Student: What surface does this antibody Fv cover on its target, the uncharacterized protein RP549 from Rickettsia prowazekii?

Target sequence: MKEKNILFFFSFLINYLDNLSKNFCFRDYISFELNLLAETGYKLDLTKCCVSHVTTDLTYVSPKSARALSYKVGKPYRDKLLILPKFLLAKDSEITLEEKKQALTLTNYFFNRYLFHNNRQVKAREEFIEYITNI

Starting binder: VH: EVQLVQSGAEVKKPGASVKVSCKASGYNIYWYNPHWVRQAPGQGLEWIGGIDRVRDTTFYRRKFQGRVTMTADTSTSTVYMELSSLRSEDTAVYYCARAIYLQYYFDYWGQGTLVTVSS VL: DVQVTQSPSSLSASVGDRVTITCRSSESIEDYEGTNELSWYLHKPGKAPQLLIYEASNRFSGVPDRFSGSGSGTDFTLTISSLQPEDFATYYCQQSFSYPFTFGQGTKVEIK

The predicted pose of the binder on its target:
Amino acid sequence: MKEKNILFFFSFLINYLDNLSKNFCFRDYISFELNLLAETGYKLDLTKCCVSHVTTDLTYVSPKSARALSYKVGKPYRDKLLILPKFLLAKDSEITLEEKKQALTLTNYFFNRYLFHNNRQVKAREEFIEYITNI
Amino acid sequence: EVQLVQSGAEVKKPGASVKVSCKASGYNIYWYNPHWVRQAPGQGLEWIGGIDRVRDTTFYRRKFQGRVTMTADTSTSTVYMELSSLRSEDTAVYYCARAIYLQYYFDYWGQGTLVTVSS
Amino acid sequence: DVQVTQSPSSLSASVGDRVTITCRSSESIEDYEGTNELSWYLHKPGKAPQLLIYEASNRFSGVPDRFSGSGSGTDFTLTISSLQPEDFATYYCQQSFSYPFTFGQGTKVEIK
């Protein structure tokens, strides 16, 4: 999917979601954003720590490689890492407001770095995020 | 188009405070960390500190700790630096600059604000 | 604190010259995935500093390809392959590996 088509599709989809009834599911929305990043070549790898290769206690995401890090490996660098929200690793957990913000920080970082060059944001996405994070 | 527009030059007496503003446009300031850098006459660049907007924390160079406060107002897209107990050595051009969250290079800078401290 | 030291403090050069400026950090500034947190800025009197190079070797958007950065660990270099009239300025390196962020003392590039 070409970059200009992705921006158009994303704006259209967000406007569509804003206009529908309240069947919104945040987990499905974040899965949509992660899939969009993957389709453009920036798939996050959250299956194991990118340094130690352990599959447990995955706590952070590297902003440089888009790969998970364990707590042990990531702790010394935590001020330079993204948080891996727990709900992405456990499909039945309730999603707190803090976890919603963590997930949106995660996807927004990679959108801004790789897709939204020159700091252009999709305005519909910004307004939508303000709405769902003020709940 | 990204812009950082700072408040105008200030003349202050020793012991006073100054508050420099930096109005951002063309981007969402929530995802960007503001930093402040100064240059005294005949000197190089000196980092003062910055705000991690996402974690809601501040980082100040130790020599300014206790005299500097950095804040951001998302509703007006304006960031501020206040420096108190001014001395003649604080005479400098003060720059605001931005960094994308979790990136630590300053891609856009304000035009600078001259603060002159004289008795 | 991590200190960065530039060499030379100043130099004189002609248009078309190749210019090399070095920056040495007091300790390694390489992170957990091998990224070196070193930036280069251009600064002209009365103007805001301008980013040239980030992460030691990445040219910022719109920066001409006559500017290049290299190095790792503690030793870094900015190279201007063919100096242009607009390149006479003071150049600063900056480490952002750890707080406080620190700048080199600057290298003034003057016309010969």
């Amino acid at each position: 999917m070409k970059e200009k088509n992705i921006l158009f599709f994303f704006s259209f989809l967000i406007n569509y979601l804003d206009n529908l009834s309240k069947n919104f599911c945040f987990r499905d929305y974040i899965s949509f954003e992660l899939n969009l990043l993957a389709e453009t070549g920036y798939k996050l790898d959250l299956t194991k720590c990118c340094v130690s290769h352990v599959t447990t206690d995955l706590t952070y995401v590297s902003p440089k490689s888009a790969r998970a890090l364990s707590y042990k490996v990531g702790k010394p660098y935590r001020d330079k890492l993204l948080i891996l929200p727990k709900f992405l690793l456990a499909k039945d957990s309730e999603i707190t407001l803090e976890e919603k913000k963590q997930a949106l920080t995660l996807t927004n970082y990679f959108f801004n770095r790789y897709l939204f060059h020159n700091n252009r944001q999709v305005k519909a996405r910004e307004e939508f995020i303000e709405y769902i994070t003020n709940i | 188009e990204v812009q950082l527009v700072q408040s105008g030059a200030e003349v202050k007496k020793p012991g006073a405070s100054v508050k420099v503003s930096c109005k951002a446009s063309g981007y969402n300031i929530y995802w960007y960390n503001p930093h402040w850098v100064r240059q005294a006459p005949g000197q190089g660049l000196e980092w003062i500190g910055g705000i991690d907007r996402v974690r809601d924390t501040t980082f100040y160079r130790r020599k300014f700790q206790g005299r500097v406060t950095m804040t951001a107002d998302t509703s007006t897209s304006t960031v501020y630096m206040e420096l108190s107990s001014l001395r003649s050595e604080d005479t400098a051009v003060y720059y605001c600059a931005r960094a994308i969250y979790l990136q630590y290079y300053f891609d856009y800078w304000g035009q600078g604000t001259l603060v002159t401290v004289s008795s | 604190d991590v200190q960065v030291t530039q060499s030379p403090s100043s130099l004189s050069a002609s248009v078309g010259d190749r210019v090399t400026i070095t920056c040495r950090s007091s300790e390694s500034i390489e992170d957990y995935e091998g990224t070196n947190e070193l930036s280069w800025y251009l600064h002209k009197p009365g103007k805001a500093p301008q980013l040239l190079i980030y992460e030691a070797s990445n040219r910022f958007s719109g920066v001409p390809d006559r500017f290049s950065g290299s190095g790792s660990g503690t030793d870094f270099t900015l190279t201007i392959s063919s100096l242009q009239p607009e390149d006479f300025a003071t150049y600063y390196c900056q480490q952002s590996f750890s707080y406080p962020f620190t700048f080199g003392q600057g290298t003034k590039v003057e016309i010969k």

Tutor: It covers a helical face and neighboring loops, where positive charges lie among polar and hydrophobic patches. All the structures and outcomes we discuss are predictions, with no experiment behind them. Binder residues carry H: for heavy chain or L: for light chain, while target residues have no prefix. Numbering is sequential along each chain.

Student: What's the effect on binding of H:Trp31 to Phe, H:Pro34 to Ser and L:Tyr32 to Phe?

Tutor: Positive, as predicted, so this mutant becomes the baseline. In CDR-H1, H:Phe31 keeps tryptophan's contacts with Thr105 and Asn108 and adds the hydrophobic Leu104, Ile129 and Ile135. In CDR-L1, L:Phe32 keeps Tyr77 but loses Leu81 and a hydrogen bond to Ser62. Neither residue at H:34 touches the target steadily. The new packing may help, but no single mutation can take the credit.

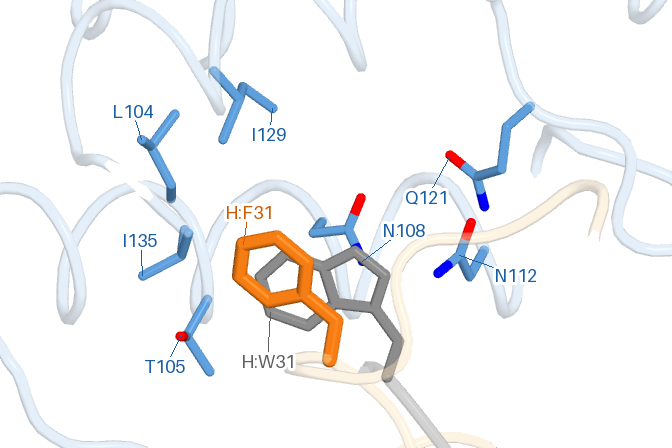
H:Trp31 (gray) to Phe (orange), with target residues including Leu104, Thr105, Asn108 and Ile129 in blue. Only one of the repeated predictions is pictured each time, with dashes for its possible hydrogen bonds; a bond that most other predictions lack is treated as absent in the text.

Student: Suppose I introduce H:Phe31 to Tyr and H:Gln103 to Glu. What happens to binding?

Tutor: Predicted binding increases, and both mutations join the baseline. H:Tyr31 contacts only Thr105 and Asn108. In CDR-H3, glutamine lies against Tyr109 and hydrogen-bonds to Arg113, whereas H:Glu103 hydrogen-bonds to Tyr109 and forms a salt bridge with Lys64. An acid plausibly suits this positive patch.

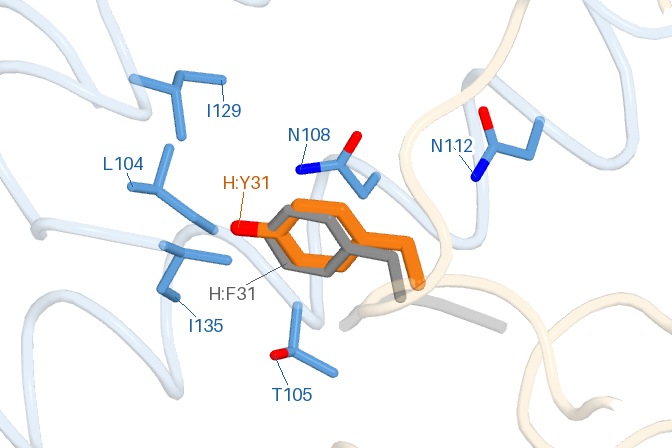
H:Phe31 to Tyr, near the target's Leu104, Thr105, Asn108 and Ile129.

Student: Does reverting H:Tyr31 to Phe strengthen or weaken the complex?

Tutor: It's predicted to do neither, so tyrosine stays. Both rings rest on Thr105 and Asn108, and phenylalanine also reaches Ile129. The hydroxyl seems dispensable, which points to H:Glu103 as the source of the previous gain.

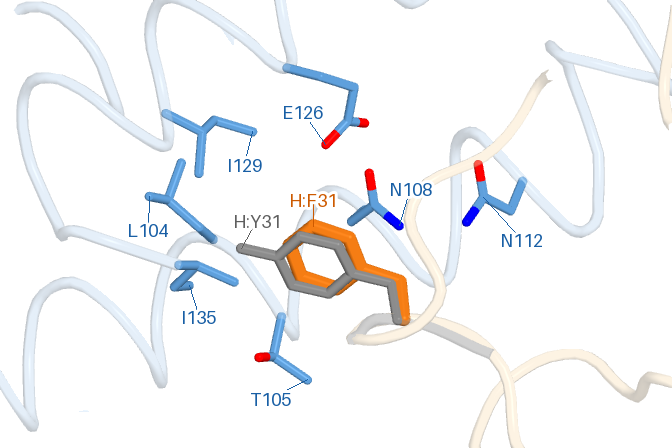
H:Tyr31 to Phe, beside the target's Thr105, Asn108 and Ile129.

Student: Any binding benefit from H:Glu103 to Gln, L:Phe60 to Tyr and L:Ser96 to Gly?

Tutor: None. It's a slight predicted liability, and the baseline stands. H:Gln103 holds Tyr109 but loses the Lys64 salt bridge. In CDR-L2, L:Tyr60 gains hydrogen bonds to Asn119 and the Asn118 backbone, where phenylalanine has no steady contact. In CDR-L3, L:Gly96 gives up a faint touch on Lys80. The lost charge may outweigh the new bonds.

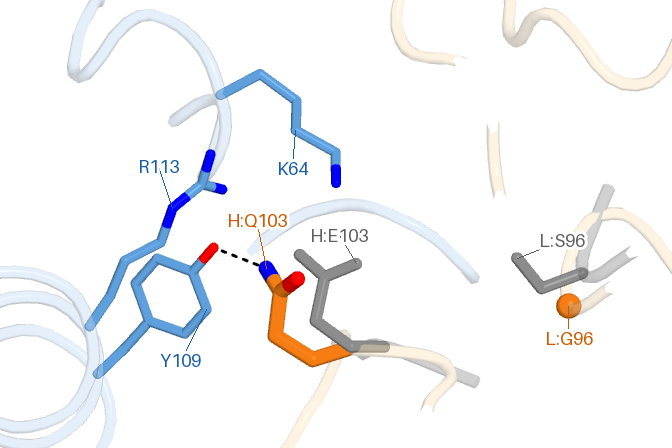
H:Glu103 to Gln and L:Ser96 to Gly, with the target's Lys64, Tyr109 and Arg113.

Student: What's the effect of H:Asn28 to Leu with L:Phe60 to Tyr?

Tutor: Neutral in the prediction, so neither is kept. In CDR-H1, asparagine grazes Glu126 and Ile135, while leucine lies against Glu126 and Glu130, acids that probably offer it little. This time L:Tyr60 only brushes His117 and Asn119, so its hydrogen bonds look unreliable.

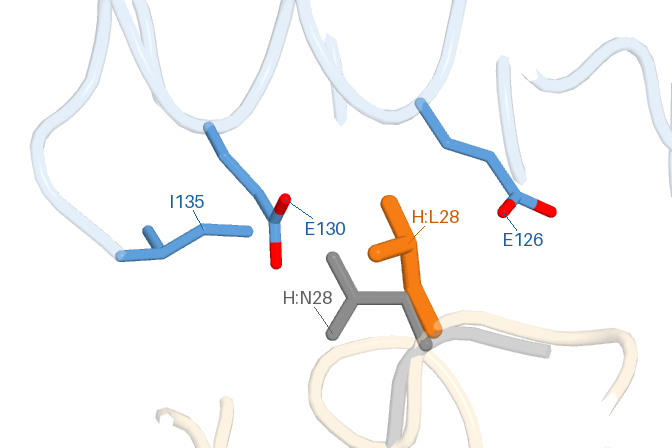
H:Asn28 to Leu, with the target's Glu126, Glu130 and Ile135.

Student: What happens to binding if I change H:Tyr31 to Leu?

Tutor: Predicted binding decreases sharply, and tyrosine stays. Its ring sits on Thr105 and Asn108, while leucine hardly reaches Asn108 and Ile129. H:Val54 also loses Thr105. A flat ring seems to cover this helix better than a branched side chain.

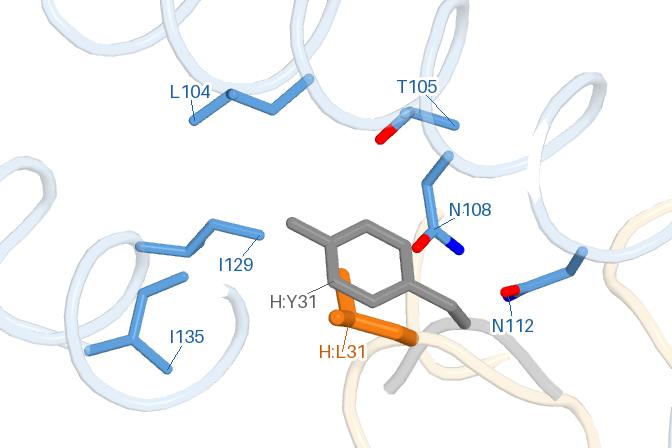
H:Tyr31 to Leu, near the target's Thr105, Asn108 and Ile129.

Student: Do H:Gly26 to Arg, L:Glu33 to Trp and L:Tyr54 to Trp strengthen or weaken the complex?

Tutor: They weaken the modelled complex greatly and are dropped. In CDR-H1, a glycine skimming Gln121 becomes an arginine near the like-charged Lys123. In CDR-L1, L:Trp33 trades a hydrogen bond to Ser62 for packing against Ser62 and Lys64. Framework position L:54 meets Arg113 with either ring. Repulsion and the lost bond are plausible causes, though they can't be separated.

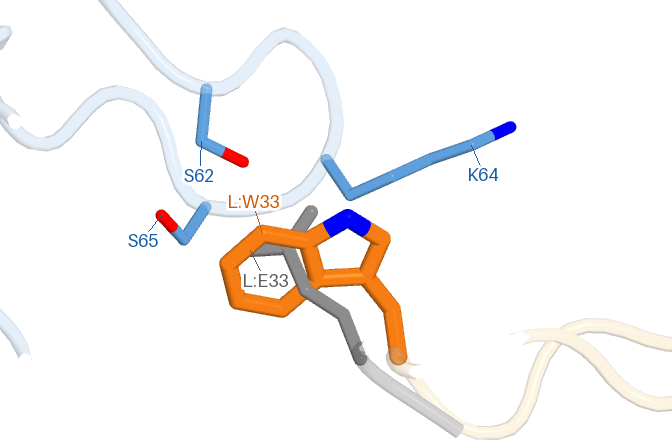
L:Glu33 to Trp, with the target's Ser62, Lys64 and Ser65.

Student: Is there any benefit from H:Leu102 to Glu?

Tutor: None. It's a predicted liability, so leucine remains. This CDR-H3 residue nestles against Lys80, Leu81 and Leu82. Glutamate meets Pro63 and Tyr109 instead, the binder shifts, and H:Tyr31 loses Thr105 and Asn108. Despite the nearby lysine, this spot appears to prefer a hydrophobic side chain.

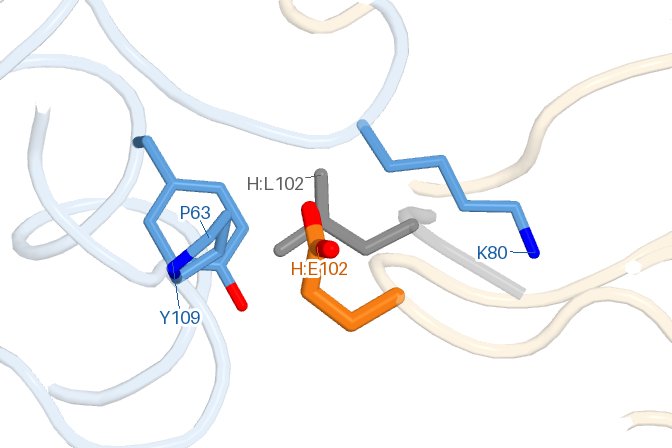
H:Leu102 to Glu, with the old binder laid onto the new pose beside the target's Pro63, Lys80 and Tyr109.

Student: What's the effect of H:Ile100 to Leu, H:Glu103 to Pro and L:Glu30 to Arg?

Tutor: Strongly negative, by prediction, so the baseline holds. In CDR-H3, H:Leu100 keeps Tyr109 and Arg113 but loses Asn112. H:Pro103 touches Tyr109 and Arg113 without glutamate's salt bridge or hydrogen bond, and may constrain the loop. L:30, in CDR-L1, has no steady contact either way. Proline is a reasonable suspect, but its effect isn't isolated.

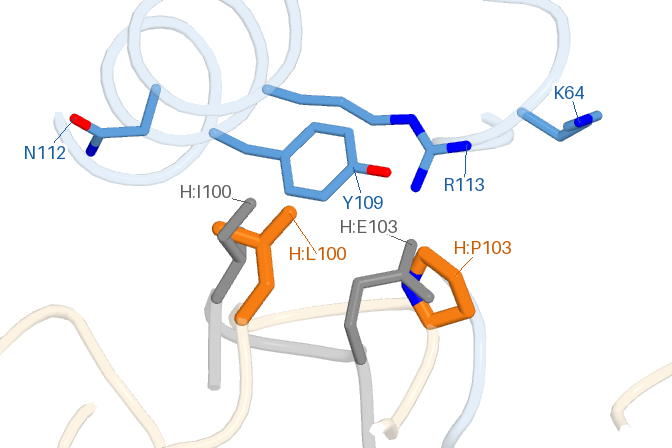
H:Ile100 to Leu and H:Glu103 to Pro, with the target's Lys64, Tyr109, Asn112 and Arg113.

Student: Say I change H:Tyr32 to Phe. What happens to binding?

Tutor: Predicted binding increases slightly, making this the baseline. The CDR-H1 ring still rests on Asn112 but no longer hydrogen-bonds to it. The contacts don't explain the gain.

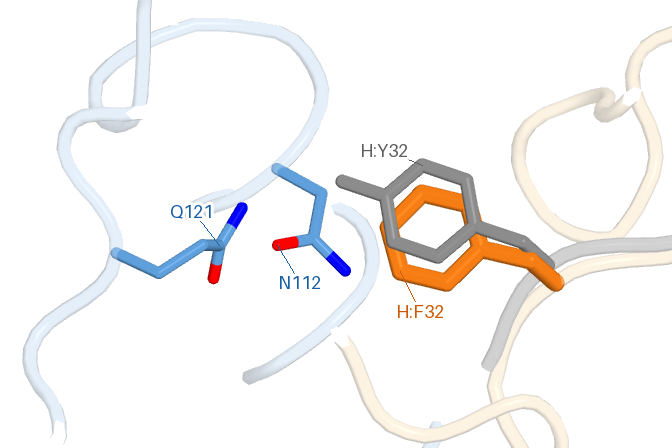
H:Tyr32 to Phe, beside the target's Asn112 and Gln121.

Student: Does H:Tyr31 to Leu with H:Phe32 to Gln strengthen or weaken the complex?

Tutor: It's predicted to weaken it greatly, so both rings stay. H:Leu31 keeps Asn108 and Ile129 and adds Ile135, but loses Leu104 and Thr105. H:Gln32 replaces packing against Asn112 with glancing contacts there and at Asn108. Leucine alone is already costly, so glutamine's share is unclear.

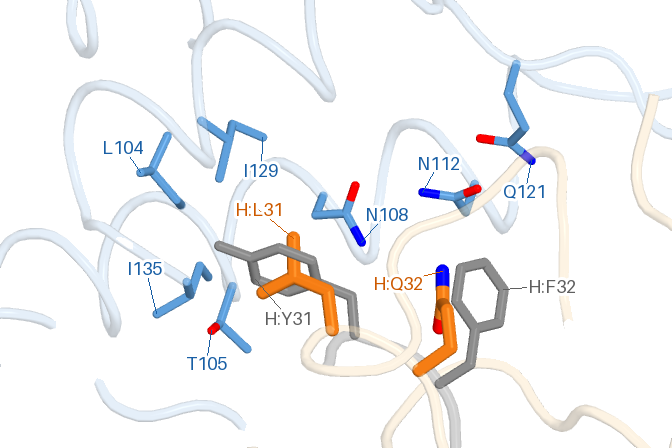
H:Tyr31 to Leu and H:Phe32 to Gln, near the target's Leu104, Thr105, Asn108 and Asn112.

Student: Any binding benefit from H:Ile100 to Leu with L:Phe97 to Glu?

Tutor: Yes, a predicted benefit, and both enter the baseline. H:Leu100 touches Tyr109, Asn112 and Arg113, just as isoleucine does. In CDR-L3, phenylalanine hydrogen-bonds to Lys80 through its backbone, whereas L:Glu97 forms a salt bridge with that lysine. The charge pairing is a plausible explanation, though neither mutation is seen alone.

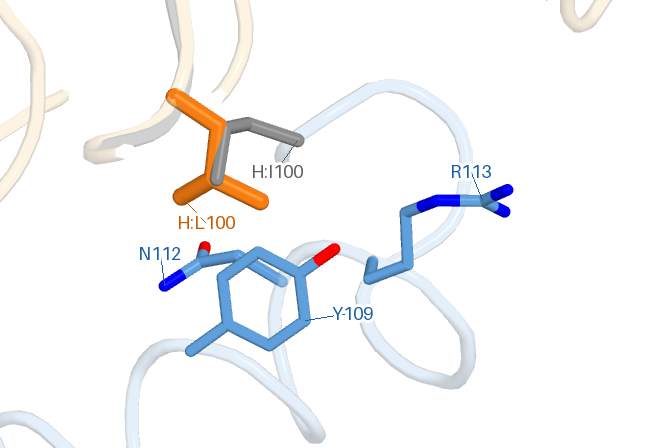
H:Ile100 to Leu, with the target's Tyr109, Asn112 and Arg113.

Student: How do H:Tyr31 to Gln and H:Glu103 to Arg affect binding?

Tutor: Negatively, in the prediction, so neither carries forward. H:Gln31 keeps Asn108 and hydrogen-bonds to Asn112, but loses Thr105. H:Arg103 retains Tyr109, yet forfeits the Lys64 salt bridge and brings positive charge close to Arg113. Both the missing ring and the reversed charge may hurt.

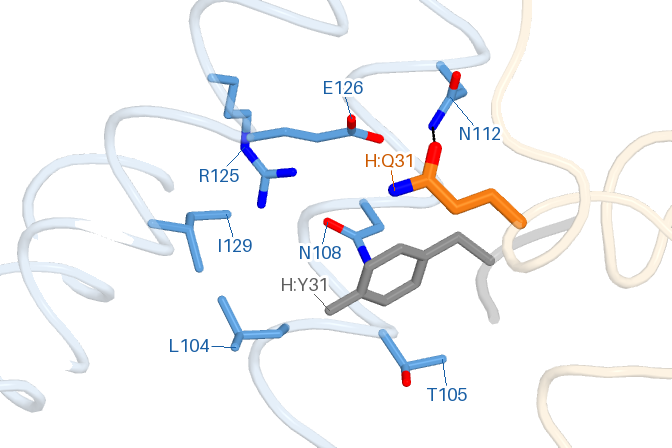
H:Tyr31 to Gln, near the target's Thr105, Asn108 and Asn112.

Student: If I change L:Phe32 to Gln, what happens to binding?

Tutor: Predicted binding stays put, as does the baseline. Either side chain lies against Tyr77, so this contact apparently doesn't require a ring.

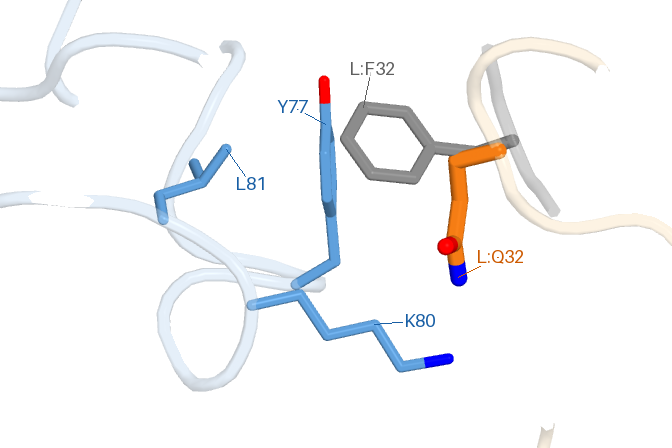
L:Phe32 to Gln, with the target's Tyr77, Lys80 and Leu81.

Student: Which design comes out best overall?

Tutor: The current baseline, carrying H:Tyr31, H:Phe32, H:Ser34, H:Leu100, H:Glu103, L:Phe32 and L:Glu97. It is predicted to bind far better than the start, with a confidently modelled interface.

Its sequence: VH: EVQLVQSGAEVKKPGASVKVSCKASGYNIYYFNSHWVRQAPGQGLEWIGGIDRVRDTTFYRRKFQGRVTMTADTSTSTVYMELSSLRSEDTAVYYCARALYLEYYFDYWGQGTLVTVSS VL: DVQVTQSPSSLSASVGDRVTITCRSSESIEDFEGTNELSWYLHKPGKAPQLLIYEASNRFSGVPDRFSGSGSGTDFTLTISSLQPEDFATYYCQQSESYPFTFGQGTKVEIK

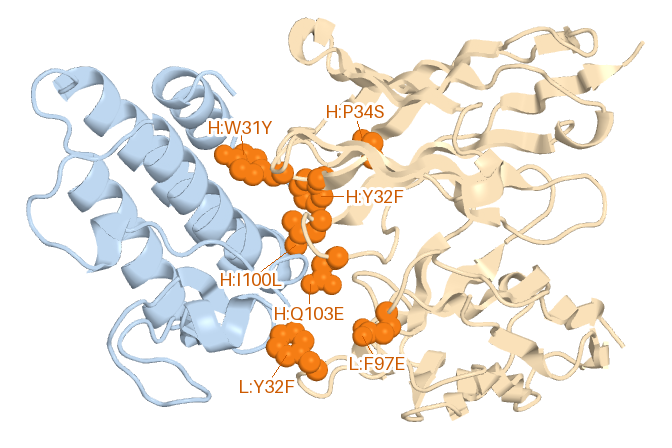
The final complex, with the target pale blue, the binder pale orange and side chains that differ from the start as orange spheres.

Student: So what does this target want from a binder?

Tutor: The predictions favor acids facing its positive residues: H:Glu103 at Lys64 and, less certainly, L:Glu97 at Lys80. They favor tyrosine or phenylalanine at H:31 over Thr105 and Asn108, and hydrophobic H:Leu102 against Leu81 and Leu82. Phenylalanine has a slight edge at H:32 beside Asn112, while an aliphatic residue at H:100 covers Tyr109 and Arg113.

Unchanged residues also carry the modelled interface, though their preferences are untested. H:Arg55 hydrogen-bonds to the backbone around Asp79, L:Glu37 pairs with Lys64, and L:Glu55 bridges Lys64 and Arg113.

The predictions argue against leucine at H:31 and glutamate at H:102. Combined mutants also suggest keeping the acid at H:103 and avoiding new positive charge beside Arg113 or Lys123.